The target is a DUF4926 domain-containing protein from Pseudomonadota.

Target sequence, whose residues carry no prefix below: MKPKINDVVRLICDMLGESLQAGALGVVVEEHSYPEEAYEIEFSSENGKTIAQLALLPNQFVLIAV

Starting antibody Fv, with heavy (H:) and light (L:) chains each numbered sequentially: VH: QVQLQESGPGLVKPSETLSLTCTVSGGSINSGENDWGWIRQPPGKGLEWIGSIYYGGLTFYNPSLKSRVTISVDTSKNQFSLKMNSMTAADTAVYYCARTEIGVDFDSKPQILTIITYWGQGTLVTVSS VL: QSALTQPPSVSGAPGQRVAISCTGSSANIGAGSFFHWYQQLPRTAPKLLIYGNNKRPSGVPDRFSGSQSGTSASLVITGLQPEDEADYFCQSYDFRLNSYVFGTGTKVTVL

The two are predicted to dock like this:
């Protein structure tokens, strides 16, 4: 199933440059198709502040909630 | 209706390894939509999350327990398991398996909810000589 | 990971109102967080009582309500009944550490 804006995703790999670990939960905020399929994911802290927002390839995360 | 049932020995000797299995019925463990977790409660005390598994095999753990905990899944049996090394008397507790529903609230911006929706009955594990 | 702080116990007579607080100890869990509540009747597993701060699952009486303000969540029981005598736990999630965090638990005694 293809990710859409507002879907919940979870990292399957560490993103050490962003201090994110595998298992981190994030929300799709943008979809990209060029130059390849990618998704802008926002990772927020418990108080709603953005931890990181970055473009991820489909093989770097799994879809959790639709 | 999803149901969870813990199984395993109720008595473990100090320094030995605890092994518990959770059998899931009424639903598939193989979906990426839920976390499947272990939570413990020492007698008369509070709840402590141990760790969880997602996406049929990926794991994350309570940092304070991570060094001695392994959680695994057997999708063909619809089961997930807990292994905890180096047990001591402080590890005496009721051990629960559980399923988490992950949802989104859209009040102002999308925010993630992690709700433990189903709990097993619990199994008492006593660590004693 | 610090547990969320709850009072150890509260009590009330039948028909009265009791409130249970649940407070984050740091910026880890606080304003903007969602809190969930579980009821644990004697010698039973916990059961979901309130989720998303203030929502009731099907089958939970409307005398149970929840709210969140600032860094704290609150569970309120109105019209207290003898069967409400139980332990109550709040729970939230630390998104930096990928960790479920429970409250210390509150025993409700019906007088």
């Amino acid at each position: 199933m293809k990710p859409k804006i507002n879907d919940v995703v979870r990292l399957i790999c560490d993103m050490l440059g962003e201090s994110l670990q595998a298992g981190a939960l994030g929300v799709v905020v943008e979809e990209h198709s060029y130059p390849e399929e990618a998704y802008e994911i926002e990772f927020s802290s418990e108080n709603g502040k953005t931890i990181a927002q970055l473009a991820l390839l489909p093989n770097q995360f799994v879809l959790i909630a639709v | 209706q999803v149901q969870l049932q813990e199984s395993g020995p109720g008595l473990v000797k100090p320094s030995e390894t605890l092994s518990l299995t959770c059998t899931v019925s009424g639903g598939s463990i193989n979906s990426g939509e839920n976390d499947w977790g272990w939570i413990r409660q020492p007698p008369g005390k509070g709840l402590e999350w141990i760790g969880s598994i997602y996406y049929g095999g990926l794991t994350f753990y309570n940092p304070s327990l991570k060094s001695r905990v392994t959680i695994s899944v057997d999708t063909s049996k619809n089961q997930f398991s807990l292994k905890m090394n180096s047990m001591t008397a402080a590890d005496t507790a009721v051990y629960y398996c559980a399923r988490t529903e992950i949802g989104v609230d859209f009040d102002s911006k999308p925010q993630i909810l992690t709700i433990i929706t189903y709990w097993g009955q619990g199994t008492l594990v006593t660590v004693s000589s | 990971q610090s547990a969320l702080t709850q009072p150890p116990s509260v009590s009330g007579a039948p028909g009265q109102r009791v409130a249970i607080s649940c407070t984050g100890s740091s910026a880890n869990i606080g304003a903007g967080s969602f809190f969930h509540w579980y009821q644990q009747l004697p010698r039973t597993a916990p059961k979901l009582l309130i989720y998303g701060n203030n929502k009731r699952p099907s089958g939970v009486p409307d005398r149970f309500s929840g709210s969140q303000s600032g860094t704290s969540a609150s569970l309120v029981i109105t019209g207290l009944q003898p069967e409400d005598e139980a332990d109550y736990f709040c729970q939230s999630y630390d998104f930096r550490l990928n960790s479920y965090v429970f409250g210390t638990g509150t025993k409700v005694t019906v007088l």

All structures here are modeled, so every effect on binding is a prediction and not a measurement.

The first variant changes H:Leu58 to Tyr and L:Ile29 to Arg, and is predicted to leave the stability of the complex about the same. In CDR-H2, the tyrosine lies against Ile12 as the leucine did, while the CDR-L1 arginine only grazes Glu46, like the isoleucine before it. The starting design remains the template.

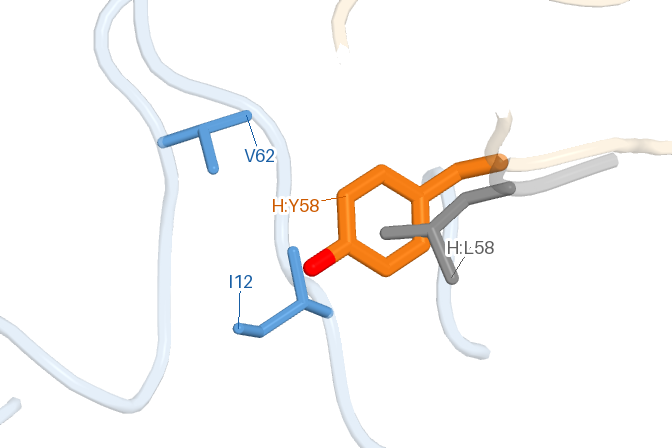
H:Leu58 to Tyr beside Ile12 and Val62, with the old side chain gray, the new one orange and target residues blue. Throughout, dashed lines are the polar contacts of just the one model drawn; the text goes by what most predictions agree on, which may be fewer bonds.

Changing H:Leu58 to Gly, H:Gln111 to Arg and L:Asn98 to Leu is predicted to stabilize the complex. The glycine gives up Ile12, but H:Arg111 in CDR-H3 reaches Asn47 and hydrogen-bonds to the Glu46 backbone, where glutamine had no steady contact. In CDR-L3, L:Leu98 trades a hydrogen bond to the Ala22 backbone for packing on Gln21, Gly23 and Ala24, a patch whose small residues plausibly suit a nonpolar partner. The credit cannot be divided, and all three changes enter the template.

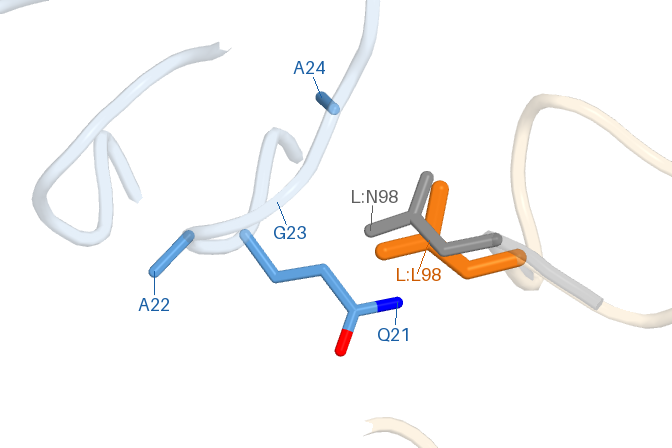
L:Asn98 to Leu beside Gln21, Ala22, Gly23 and Ala24.

H:Gly103 to Thr, H:Arg111 to Ser and L:Gly32 to Ile together are predicted to destabilize the complex. The short serine loses the arginine's hold on Glu46 and Asn47, and neither replacement for glycine adds a firm contact. L:Ser33 and L:Phe95 also slip off Glu46, so a looser grip on this target loop may be the cost.

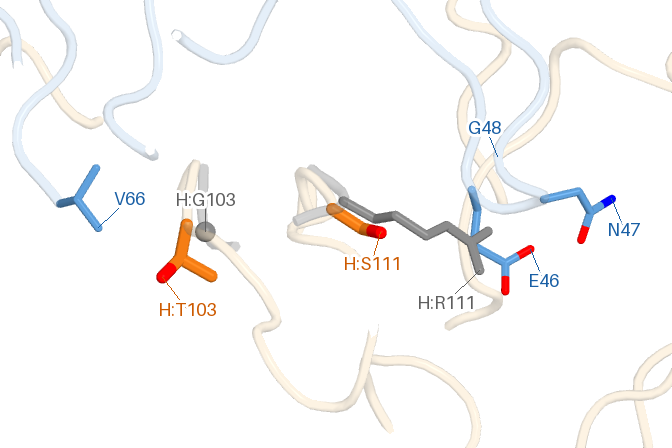
H:Arg111 to Ser and H:Gly103 to Thr, with Glu46, Asn47, Gly48 and Val66.

A large destabilization is predicted for H:Ile112 to Gly with L:Phe34 to Tyr. The model cannot place this variant reliably, so its contacts are unknown. In the template, L:Phe34 bonds to Glu46 through its backbone, and H:Ile112 covers Val8, Leu25, Gly26 and Val27. Stripping the side chain from that hydrophobic strand surface is the likelier cause.

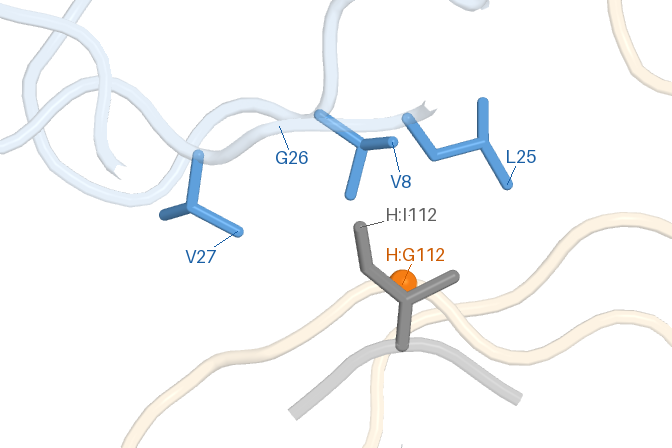
H:Ile112 to Gly, with Val8, Leu25, Gly26 and Val27.

With L:Tyr93 and L:Arg96 both changed to His, the complex is predicted to be less stable. L:His93 sits more closely on Glu46 than the tyrosine did, but L:His96 loses the arginine's packing on Ile51, and L:Leu98 leaves Ala24. The lost nonpolar contact may outweigh the gain.

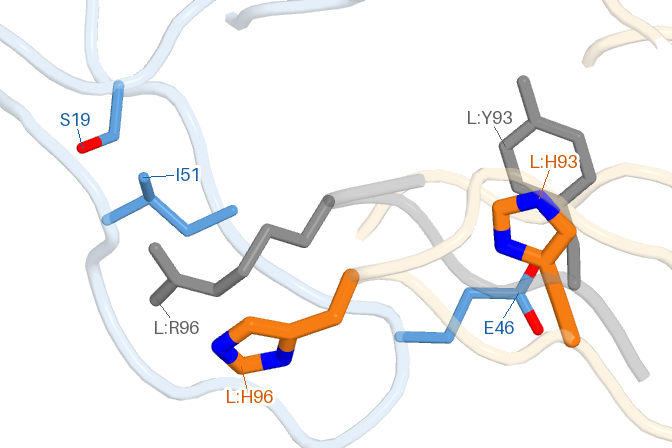
L:Arg96 to His and L:Tyr93 to His, with Ser19, Glu46 and Ile51.

The pair H:Glu101 to Asp and L:Asn28 to Asp is predicted to stabilize the complex. Neither residue at H:101 has a steady target contact. L:Asp28 settles against Ser45, where the asparagine only brushed Glu46, while H:Arg111 stops packing on Asn47. These small shifts do not readily explain the gain. Both aspartates are carried forward.

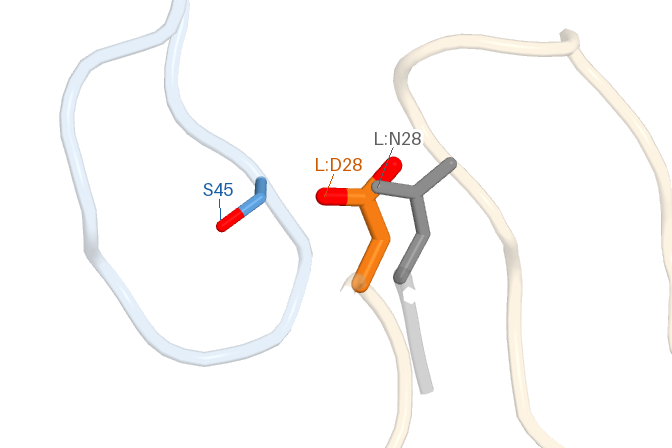
L:Asn28 to Asp beside Ser45.

Three aromatic replacements, H:Tyr54 to Phe, L:Ala27 to Tyr and L:Phe95 to Tyr, are predicted to destabilize the complex strongly. H:Phe54 still rests on Arg10 and Gly23 but lacks the hydroxyl that bonded to the Gly23 backbone. L:Tyr27 remains peripheral, and L:Tyr95 keeps the packing on Leu25, Ser45 and Glu46. A new hydroxyl near Leu25 could be costly, though the contacts hardly account for so large an effect.

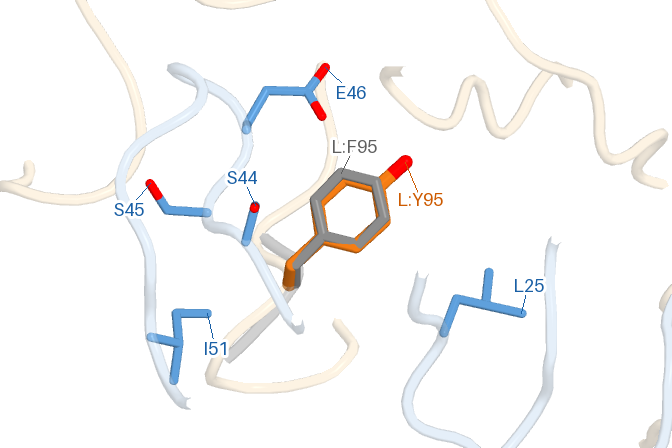
L:Phe95 to Tyr, with Leu25, Ser44, Ser45, Glu46 and Ile51.

Combining H:Asp35 to Tyr, H:Tyr54 to Asn and H:Lys109 to Arg is predicted to destabilize the complex severely. No trustworthy arrangement emerges. In the template, H:Asp35 in CDR-H1 forms a salt bridge with Arg10, H:Tyr54 lies against that same arginine, and H:Lys109 pairs with Glu42. Arginine preserves the lysine's charge, so suspicion falls more on removing both partners of Arg10.

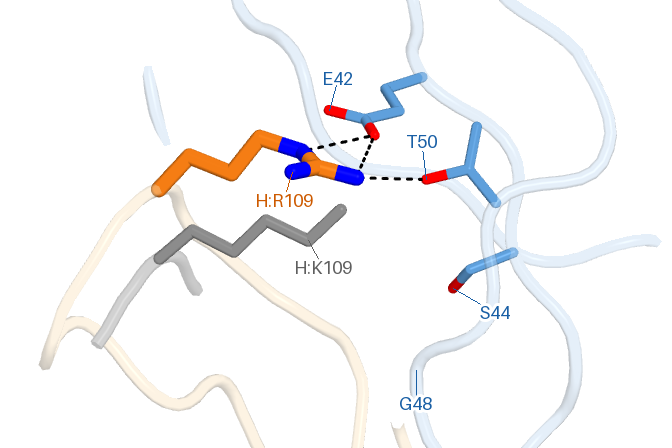
H:Lys109 to Arg, with Glu42, Ser44, Gly48 and Thr50.

For H:Lys109 to His with L:Phe34 to Arg, predicted stability is essentially unchanged. The histidine gives up the Glu42 salt bridge and the hydrogen bonds to Ser44 and Gly48, while L:Arg34 stays at the fringe of Glu46. H:Arg111 also loses its bond to Glu46. Either these polar contacts are dispensable, or new backbone bonds from L:Ala27 and L:Asp28 to Asn47 compensate. The template stays as it is.

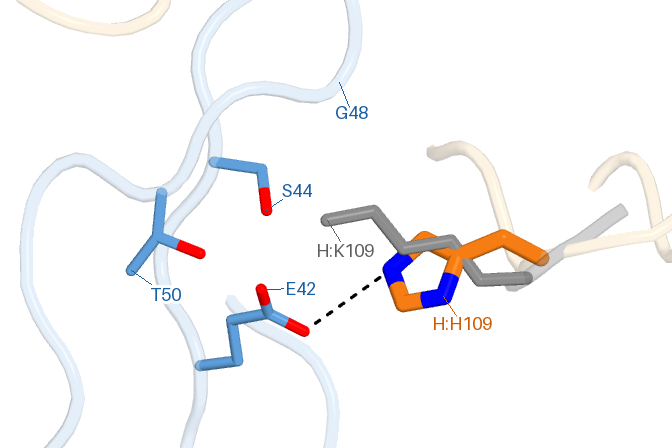
H:Lys109 to His, with Glu42, Ser44, Gly48 and Thr50.

The variant with H:Gly32 to Tyr, H:Tyr54 to Arg and H:Arg111 to Leu is predicted to destabilize the complex greatly. The binder shifts, and H:Tyr32 gains contacts with Arg10 and Val62, where glycine only skimmed Ile64. However, H:Arg54 loses the packing on Arg10 and the bond to Gly23, and H:Leu111 lets go of Glu46. Placing a positive charge near Arg10 may contribute.

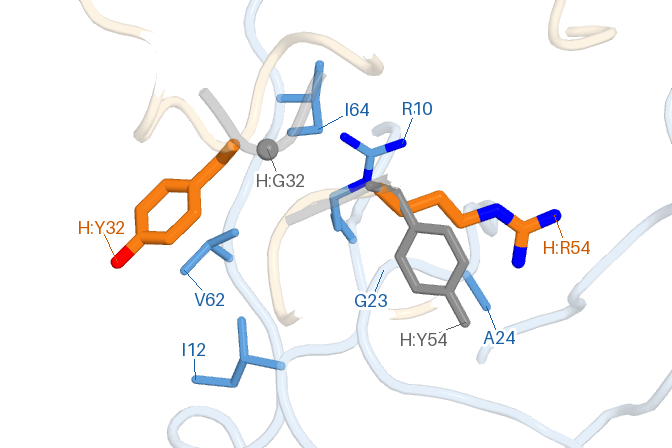
H:Tyr54 to Arg and H:Gly32 to Tyr, with the old binder laid onto the new pose and Arg10, Ile12, Gly23, Ala24, Val62 and Ile64 drawn.

In CDR-L3, L:Tyr93 to Leu and L:Phe95 to Met are predicted to destabilize the complex. Position L:93 stays marginal to Glu46, but the methionine turns toward Ala24 and Ile51, abandoning the ring's contacts with Leu25, Ser45 and Glu46. A flat ring may span that surface better than a flexible chain.

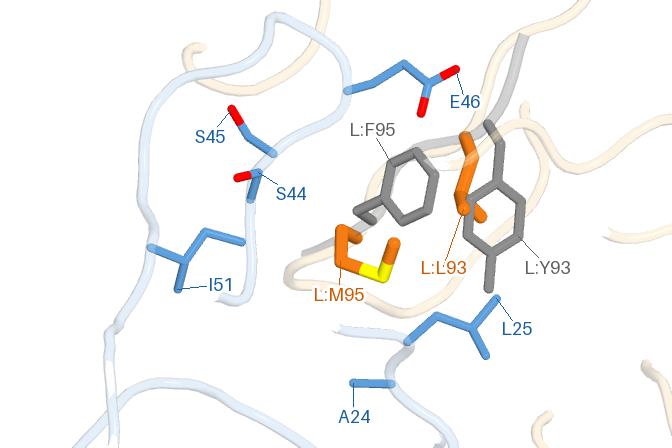
L:Phe95 to Met and L:Tyr93 to Leu, with Ala24, Leu25, Ser44, Ser45, Glu46 and Ile51.

Pairing H:Asp35 to Tyr with L:Leu97 to Pro gives a large predicted destabilization. The tyrosine exchanges the Arg10 salt bridge for contacts with Gly23 and Leu25, and the proline meets Ile51, whereas leucine grazed Gln21. The binder moves, pulling H:Phe106 off Asn6. Both variants lacking H:Asp35 fare badly, which suggests that Arg10 needs its countercharge, although neither tests this alone.

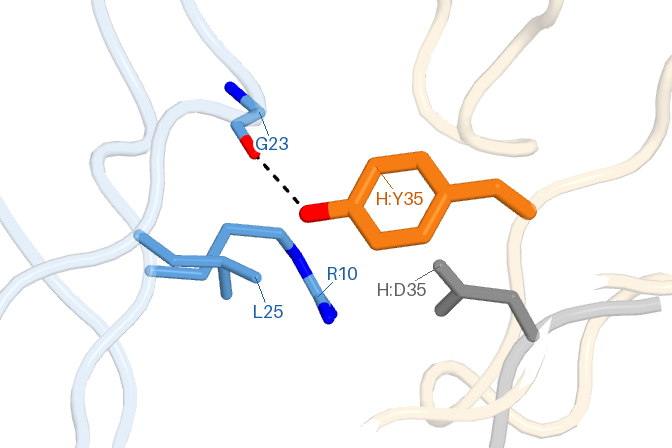
H:Asp35 to Tyr, with Arg10, Gly23 and Leu25.

Next, H:Gly32 to Ser and H:Phe106 to Arg are predicted to stabilize the complex. The serine only skirts Leu63, Ile64 and Ala65. Where phenylalanine leaned on Asn6, H:Arg106 hydrogen-bonds to the backbones of Asn6 and Val66, plausibly because a long donor side chain suits exposed carbonyls. H:Val104 gains packing on Val8, while H:Lys109 loses Ser44 and Gly48. This variant becomes the template.

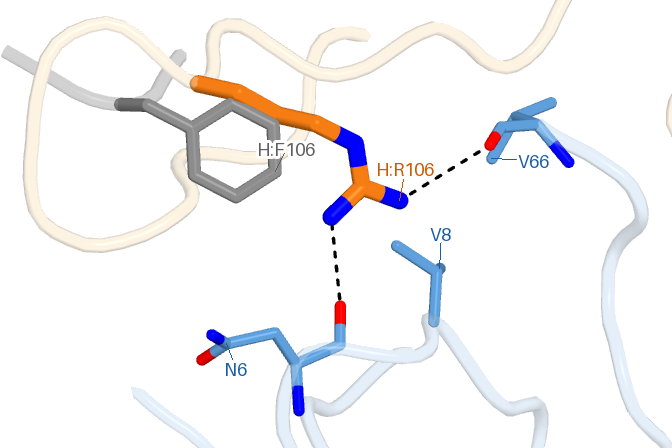
H:Phe106 to Arg, with Asn6, Val8 and Val66.

H:Ile102 to Leu with L:Tyr93 to Ile is predicted to destabilize the complex markedly. The leucine packs on Leu25 and Ile64 just as isoleucine did, and L:93 still scarcely meets Glu46. The contacts leave the result unexplained, though altered branching or the lost ring could disturb the loops' shapes.

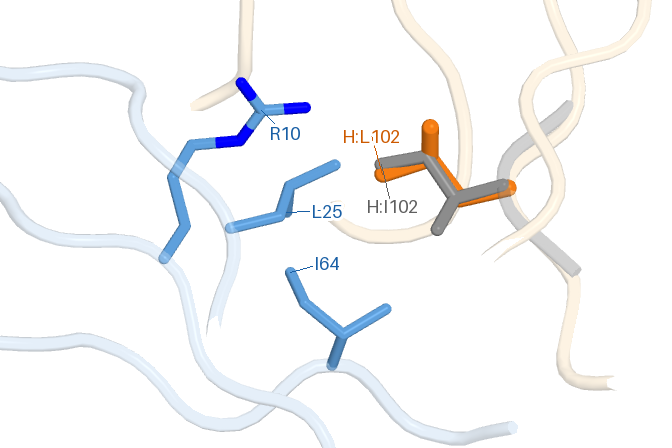
H:Ile102 to Leu, with Arg10, Leu25 and Ile64.

Changing H:Glu33 to Arg and L:Phe95 to Leu is predicted to leave the complex far less stable. The arginine engages Ala65 and Val66, which glutamate only approached, and bonds to the Ala65 backbone. L:Leu95 leaves Leu25 and Glu46 for Ala24, Phe43, Ser44 and Ile51, drifting much as methionine did.

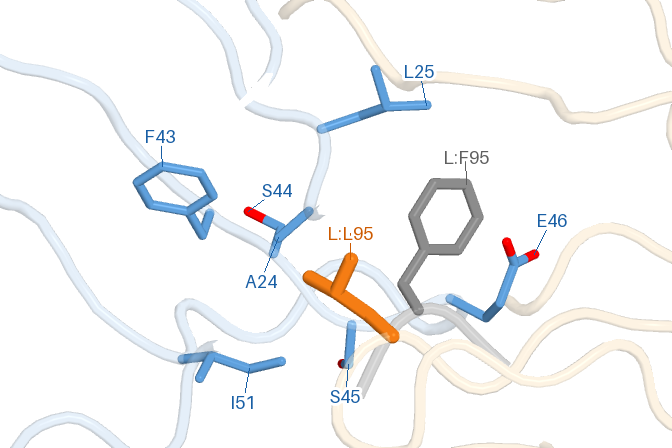
L:Phe95 to Leu, with Ala24, Leu25, Phe43, Ser44, Ser45, Glu46 and Ile51.

When H:Glu33 to Arg comes with H:Gly58 to Leu, the change is predicted to have little effect on stability. H:Arg33 rests on Val66, and the leucine reaches Ala22 from a position that had no steady contact. Tolerance of the arginine here points to L:Leu95 as the previous variant's liability. H:Tyr54 loses its bond to Gly23, so that bond appears replaceable, perhaps by the new packing of H:Phe60 on Arg10 and Gly23. The template is retained.

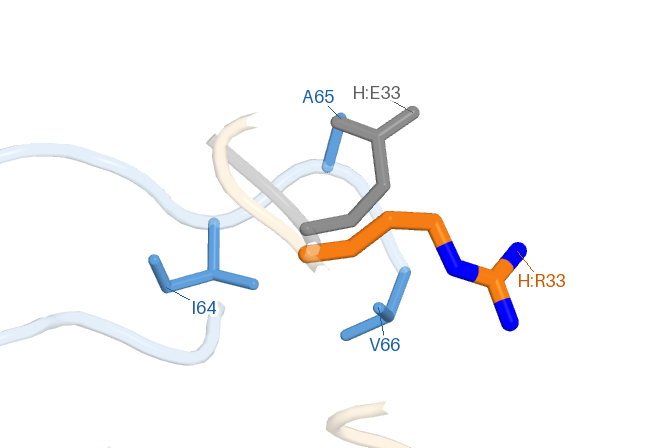
H:Glu33 to Arg, with Ile64, Ala65 and Val66.

A strong destabilization is predicted for H:Pro110 to Arg with L:Leu98 to Pro. Proline at H:110 packed on Asn6 and Val27; the arginine hydrogen-bonds to Asn6 and extends across Val27 and Val29. Meanwhile H:Arg106 loses its bonds to Asn6 and Val66, and L:Pro98 gives up the patch from Gln21 to Ala24.

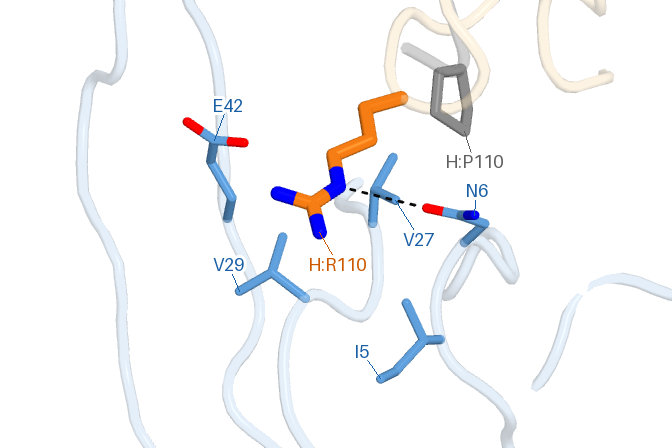
H:Pro110 to Arg, with Ile5, Asn6, Val27, Val29 and Glu42.

H:Pro110 to Arg, now with L:Ala31 to Met and L:Gly32 to Ile, is also predicted to destabilize the complex strongly. The light-chain positions have at most glancing contact with Glu46 and Asn47, before and after. H:Arg110 makes the same contacts as before, H:Arg106 again loses Asn6, and H:Val104 leaves Val8 and Val66. The recurrence suggests that proline holds CDR-H3 in a shape its neighbors depend on.

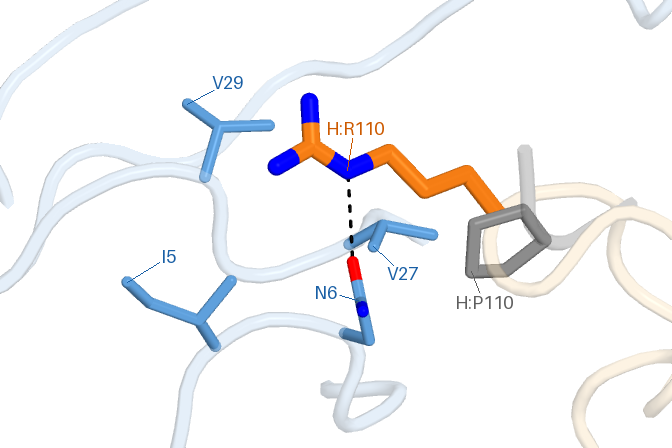
H:Pro110 to Arg, with Ile5, Asn6, Val27 and Val29.

The best design carries H:Gly32 to Ser, H:Leu58 to Gly, H:Glu101 to Asp, H:Phe106 to Arg, H:Gln111 to Arg, L:Asn28 to Asp and L:Asn98 to Leu. Its interface is modeled confidently, and its complex is predicted to be far more stable than the starting one.

Final sequence: VH: QVQLQESGPGLVKPSETLSLTCTVSGGSINSSENDWGWIRQPPGKGLEWIGSIYYGGGTFYNPSLKSRVTISVDTSKNQFSLKMNSMTAADTAVYYCARTDIGVDRDSKPRILTIITYWGQGTLVTVSS VL: QSALTQPPSVSGAPGQRVAISCTGSSADIGAGSFFHWYQQLPRTAPKLLIYGNNKRPSGVPDRFSGSQSGTSASLVITGLQPEDEADYFCQSYDFRLLSYVFGTGTKVTVL

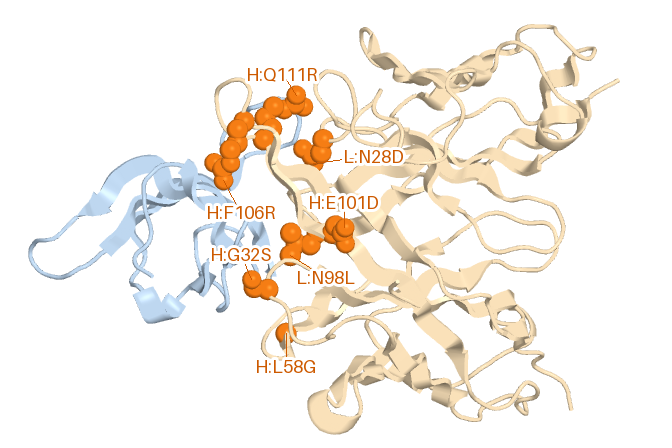
The whole final complex, with the target pale blue, the binder pale orange and side chains that differ from the start as orange spheres.

Although no change was tested alone, the predictions favor nonpolar cover for the target's strands: H:Ile112 over Val8 and Leu25 through Val27, H:Ile102 against Leu25 and Ile64, H:Val104 on Val8 and Val66, and H:Pro110 on Asn6 and Val27. In the light chain, they favor a phenylalanine ring at L:95 spanning Leu25 and Glu46, a long side chain at L:96 reaching Ile51, and leucine at L:98 over Gly23 and Ala24.

Among polar partners, they favor an acid at H:35 and tyrosine at H:54 for Arg10, and a long hydrogen-bond donor at H:106 for the backbones of Asn6 and Val66. Positions H:33, H:58 and H:109 appear more forgiving. The changes to avoid are removing the partners of Arg10, truncating H:Ile112, putting arginine at H:110, and replacing L:Phe95 or L:Tyr93, even where the substitute seems conservative or makes new contacts.